Reading a nanobody interface with a heavy metal transporter

The target is a heavy metal transporter from Actinomycetota, or possibly one domain of it, and the binder is a 121-residue nanobody.

Target sequence: MSEQQWSATGLTCGHCSQSVTKNLSALAGVTSVNIDVKPDEASHITTIADRDLSADEVFGALRASGNYVLVR

Starting nanobody: QWQLVESGGGLVQAGGSLRLSCTASGFSIRDYFLGWYRQTAGNEREWVAFISREGFPVYADSVKGRFTISRDNAKNTVYLQMNSLKPEDTAVYYCTAMNMYTDPDEEDDYWGQGTPVTVSS

Computed backbone of the complex, before any changes:
């Protein structure tokens, strides 16, 4: 299992995290998604998958959910 | 400066096809995640399709199997092939070049002006 951490801005409301979780979980091989929403800073996203996810596919799932961007 | 220009929109009968093009000037699309959104009157913009920098497409459920997004980095252009069009596909279509990461000196995403698509029954 591959555990990856992502940081994203724009997740300022808690109800948006359900859509993000749904879309990230739909990526092939993802078994777990945890989102720690931080309204005043970057939110922390933890993905567990049977493969390494690319930043492109994670960003696609985030943007399908709302106007969110990754933090390098 | 920079510009995204959409073309290919118009009036088409239900069941028909249209191919939208979006050409960038003033910047290269190579390093951008690209996409199409659409907007009907009185509603928020809705995502339609995205394509990664490496060419991997993602589609909204409402268009999956009917629309195809592609990119041609050499022509600095992103395309949306729309087949089996339905009246509910009627909208103004916008292309976008999306900034995947925060950058304190970078502006938000690039957006085109929009191209109207009308699908008659």

The site on the target combines a helical surface (A55, D56, E57, F59, G60, R63 and A64) with a loop running from V69 to R72. Numbering is sequential along each chain and follows no antibody scheme. Nothing here is measured: structures and binding outcomes alike are computed. Each design is made from and compared with the best so far, called the working design.

Binder T102, in CDR3, rests against target V69 and shares a backbone hydrogen bond with target L70. Does T102Y make predicted binding tighter or looser?

Result: Much tighter, and T102Y enters the working design. The tyrosine keeps the backbone bond but loses the packing on V69, so the contacts do not explain the gain.

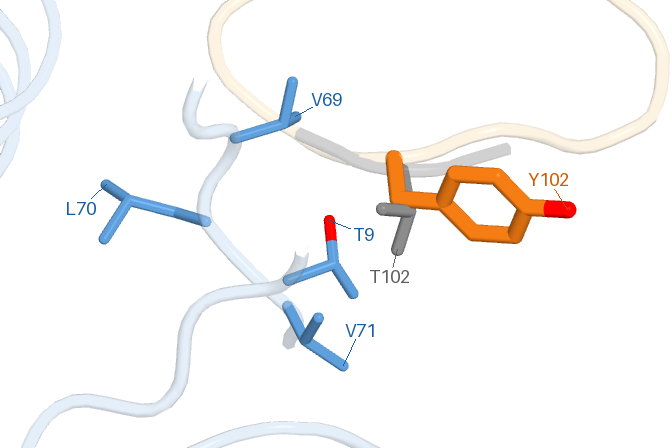
T102Y is shown with the old side chain in gray, the new one in orange, and target T9, V69, L70 and V71 in blue. Throughout, dashed lines are the polar contacts of just the one model drawn; the discussion ignores those that don't recur across predictions.

Binder F50, in CDR2, lies against target R63 and A64. Does F50L at least match the working design?

Result: Yes, predicted binding is about equal, and F50 stays. Leucine reaches both residues, suggesting that an aromatic ring is optional here.

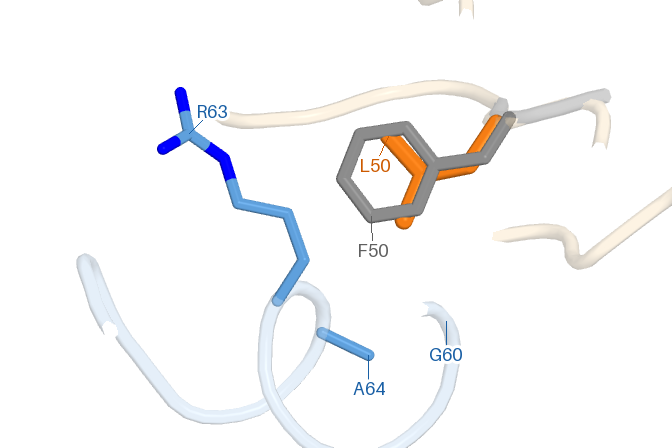
F50L beside target G60, R63 and A64.

Suppose we pair F50L, facing target R63 and A64, with N99S in CDR3, where asparagine only grazes target F59 and V69. Is that an upgrade?

Result: No, a predicted downgrade, although both positions keep their contacts. Since F50L alone is neutral, N99S or the pairing seems responsible, perhaps through a change in loop shape.

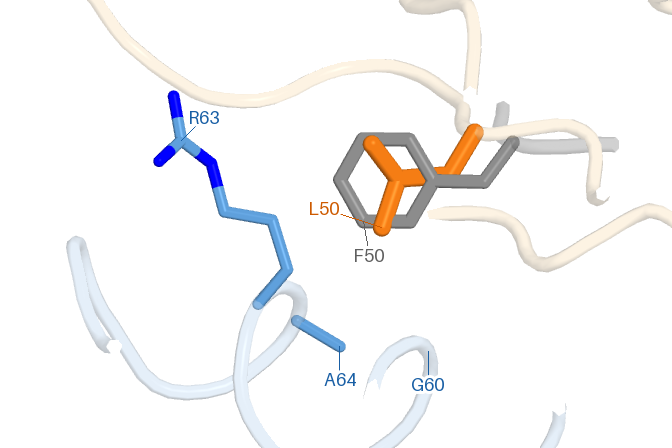
F50L, one of the paired mutations, near target G60, R63 and A64.

What should we expect from F50D with Y101W? Binder F50 covers target R63 and A64, while Y101 in CDR3 leans on target L70 and R72.

Result: Weaker predicted binding. Tryptophan adds target A55 and V71, but aspartate hardly reaches R63 and A64, and binder S52 loses target D56. Replacing nonpolar packing with a charge may outweigh any gain, though neither mutation is isolated.

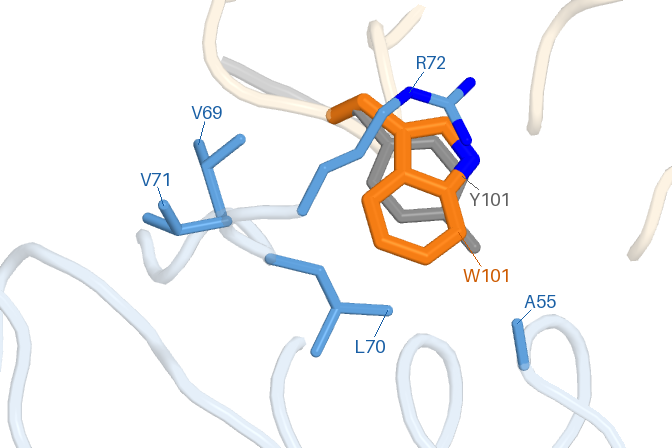
Y101W among target A55, L70, V71 and R72.

Binder M98, in CDR3, nestles against target F59 and R63. Does M98W tighten or loosen the hold?

Result: Predicted binding is far looser, and the binder cannot be placed reliably. A rigid indole is probably too bulky for a space that suits flexible methionine.

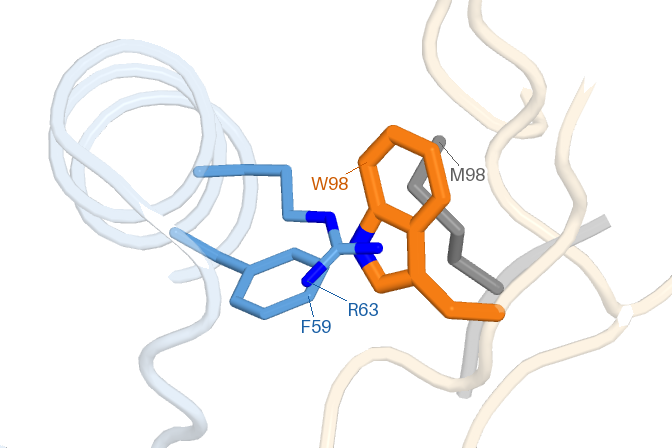
M98W beside target F59 and R63.

Binder M100, in CDR3, touches target A55, D56 and F59, and its backbone bonds to that of target L70. Does M100L clear the bar set by the working design?

Result: Yes, it surpasses it in predicted binding and is carried forward. Leucine keeps these contacts, and binder Y101 now also meets target V71. The branched, less flexible side chain may seat the loop better.

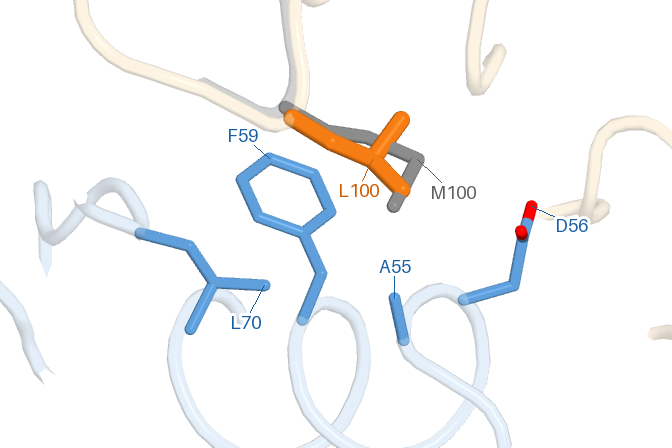
M100L with target A55, D56, F59 and L70.

Binder Y102 holds target L70 through its backbone. Would Y102N be an upgrade?

Result: No, a large predicted downgrade, with no dependable bound structure. Asparagine offers the same backbone, so the tyrosine side chain seems to contribute something the contacts miss.

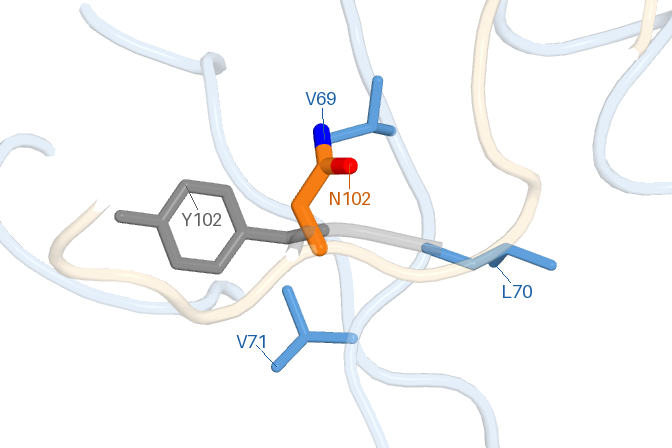
Y102N near target V69, L70 and V71.

What is the expected effect of S52T with Y102R? Binder S52, in CDR2, sits against target D56, and Y102 bonds to the backbone of target L70.

Result: Binding is expected to fall sharply, and the binder's placement becomes uncertain. Losing tyrosine is a plausible cause, given Y102N, but S52T may share the blame.

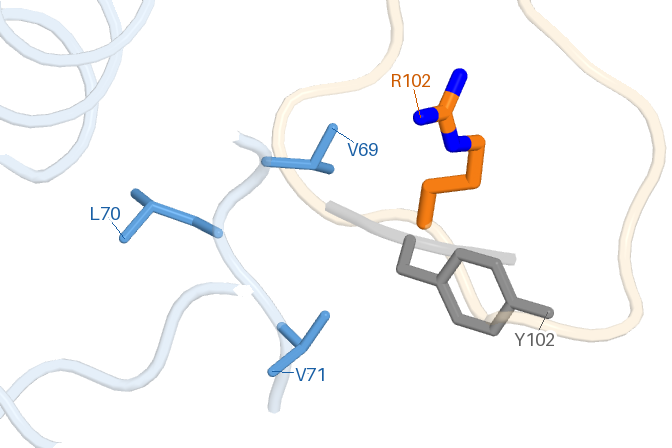
Y102R near target V69, L70 and V71.

Binder L100 lies on target A55, D56 and F59 and bonds to the backbone of target L70. Is binding tighter or looser with L100R?

Result: Far looser in the prediction, which settles on no trustworthy arrangement. Although D56 offers an opposite charge, arginine probably fits poorly beside nonpolar A55 and F59.

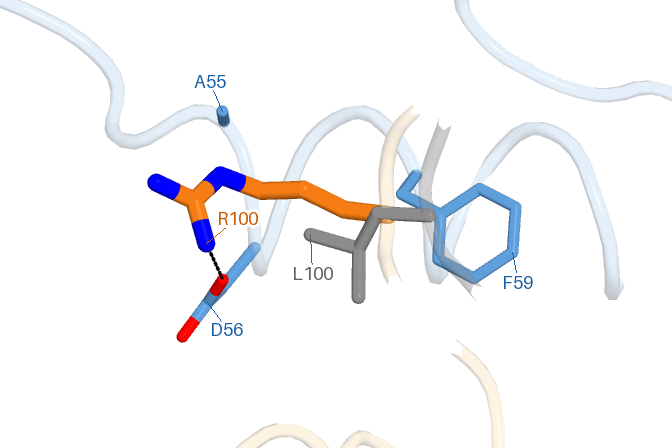
L100R beside target A55, D56 and F59.

Binder R53, in CDR2, grips target D56 with a salt bridge and a backbone hydrogen bond. Does R53N measure up to the working design?

Result: No, predicted binding falls far short, and the complex is uncertain. Short, neutral asparagine cannot form the salt bridge, which likely explains the loss.

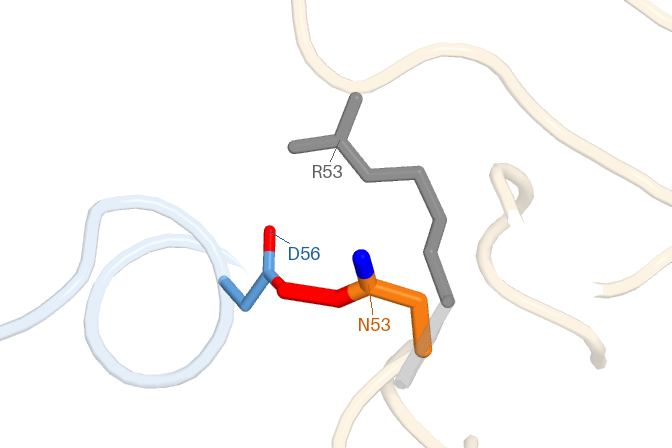
R53N next to target D56.

Suppose F50L, opposite target R63 and A64, comes with E54R in CDR2, where glutamate has no lasting target contact. Is that a step up?

Result: No, a large predicted step down. Leucine retains only R63, and the new arginine merely brushes target D56. These small shifts hardly explain so large a loss.

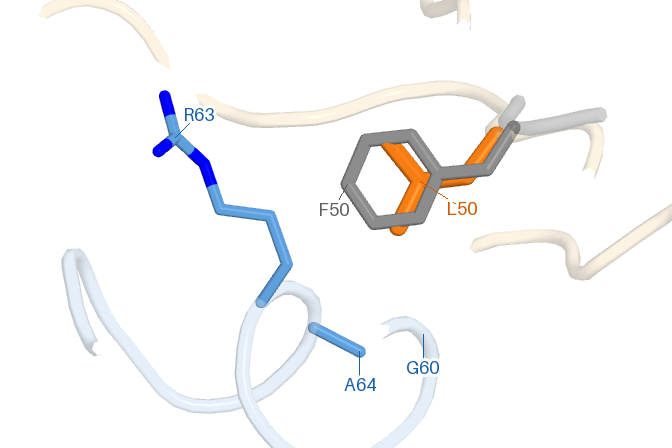
F50L, from the design with E54R, near target G60, R63 and A64.

What should F50L alone do to the hold on target R63 and A64, now that the working design carries L100?

Result: Little change in binding is expected, and F50 stays. Leucine again meets only R63, so the previous loss points to E54R, alone or in combination. An arginine next to binder R53 may upset the local charge balance.

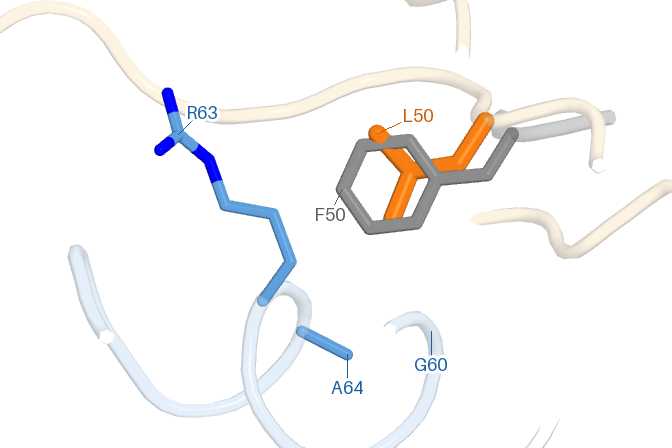
F50L alone, with target G60, R63 and A64.

Binder S52 touches target D56, while E107 in CDR3 has no consistent partner on the target. Do S52G and E107P together tighten or loosen binding?

Result: They tighten predicted binding, and both join the working design. Glycine scarcely meets D56 and proline makes no stable contact, but binder F56 now rests on target E57. Glycine may let CDR2 settle, or proline may stiffen CDR3; the credit cannot be divided.

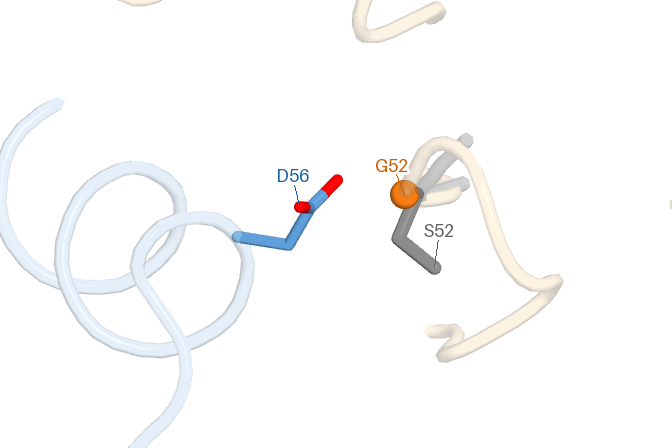
S52G next to target D56.

Binder F56, in CDR2, lies on target E57, and binder M98 on target F59 and R63. Does F56L with M98A clear the bar?

Result: No, it is predicted to fall far short. Leucine keeps E57, but alanine loses R63. Binder Y37 also loses a hydrogen bond to R63, and binder F50 leaves target A64. A cavity at position 98 is plausible, though F56L may contribute.

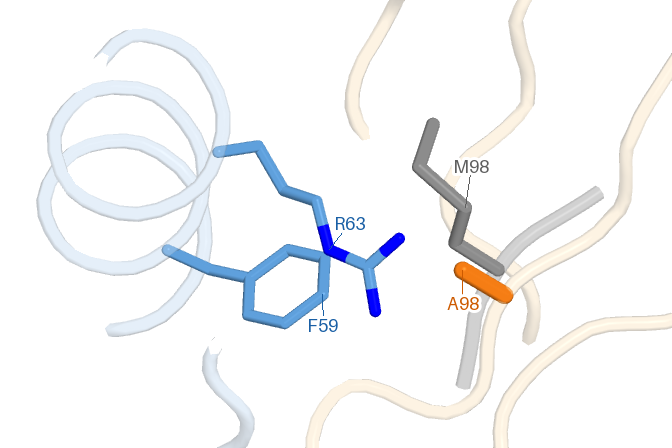
M98A beside target F59 and R63.

Suppose we make F56Y, adding a hydroxyl to the binder ring that meets target E57. Is that an upgrade?

Result: More of a wash in predicted binding, so F56 stays. Tyrosine keeps the same contact, and its hydroxyl appears to add nothing.

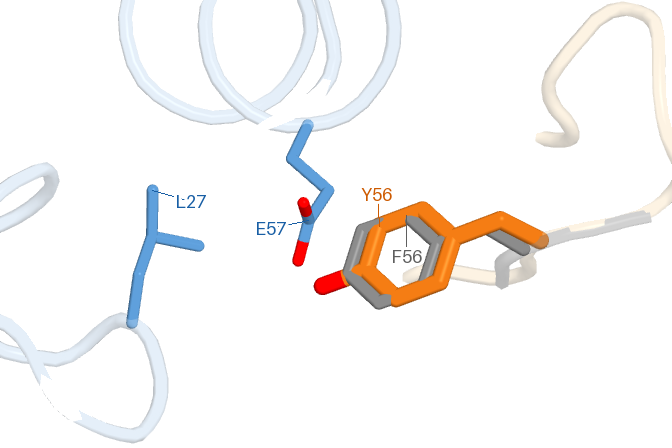
Binder F56Y with target L27 and E57.

Binder R53 engages target D56 through packing, a backbone hydrogen bond and a salt bridge. What do we expect from R53K?

Result: Much weaker predicted binding. The packing and backbone bond survive, and binder E54 gains a backbone bond to D56, but the salt bridge disappears. Positive charge alone seems insufficient without arginine's reach and forked tip.

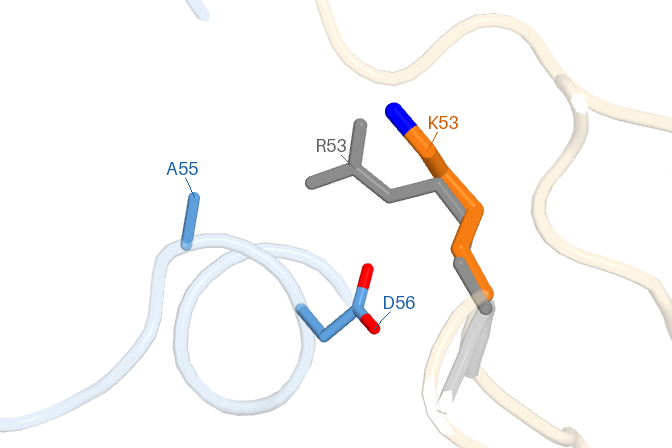
R53K beside target A55 and D56.

Binder F33, in CDR1, covers target D56, F59 and G60. Does the F33W design bind more tightly or more loosely?

Result: Far more loosely, by prediction. Tryptophan keeps those contacts and adds a hydrogen bond to D56. However, binder R53 loses its backbone bond to D56, and binder F56 and L100 lose target E57 and A55, respectively. The larger ring probably displaces its neighbors.

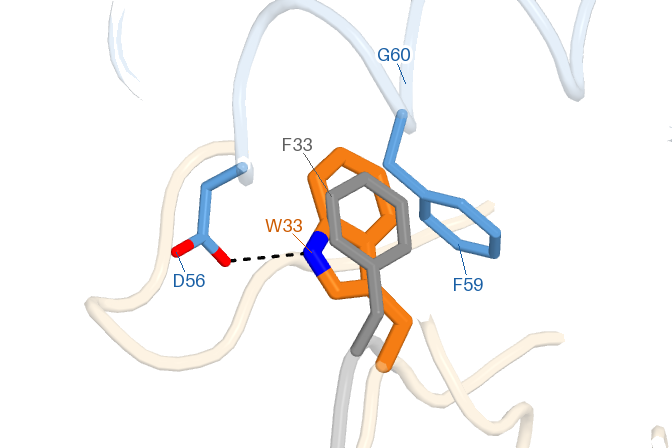
F33W against target D56, F59 and G60.

The best design overall carries S52G, M100L, T102Y and E107P. It is predicted to bind far better than the start, with a confidently modelled interface.

Final nanobody: QWQLVESGGGLVQAGGSLRLSCTASGFSIRDYFLGWYRQTAGNEREWVAFIGREGFPVYADSVKGRFTISRDNAKNTVYLQMNSLKPEDTAVYYCTAMNLYYDPDEPDDYWGQGTPVTVSS

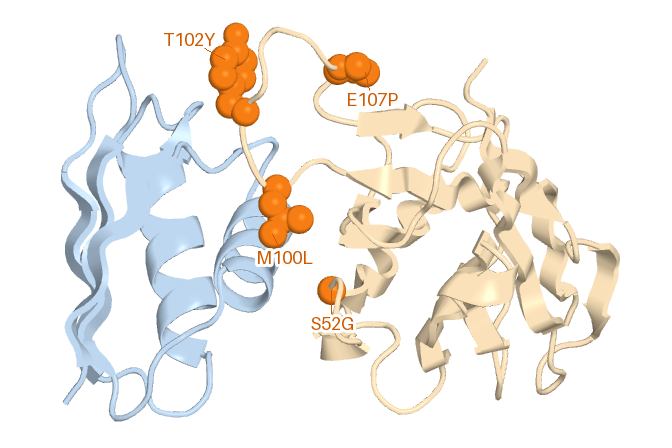
The final complex, with the target pale blue, the binder pale orange, and side chains that differ from the start as orange spheres.

So what does this target want? Along its helix, the predictions favor nonpolar binder side chains of the right size: F33, M98 and L100 around target F59, phenylalanine or leucine at position 50, and phenylalanine or tyrosine at 56. Framework W47 covers target A64. Charged partners flank this patch, with binder R53 pairing with target D56, and binder D109, helped by Y37, holding target R63.

Along the target loop, the predictions favor backbone bonds from binder positions 100 and 102 to target L70, with tyrosine at 102 and binder Y101 and D108 packed alongside. They also favor binder G52 and P107, taken together. They disfavor tryptophan at 33 or 98, arginine at 100, and the replacements tried for R53 and Y102. Binder D50, R54, A98 and S99 deserve caution too, though each appears only alongside another mutation.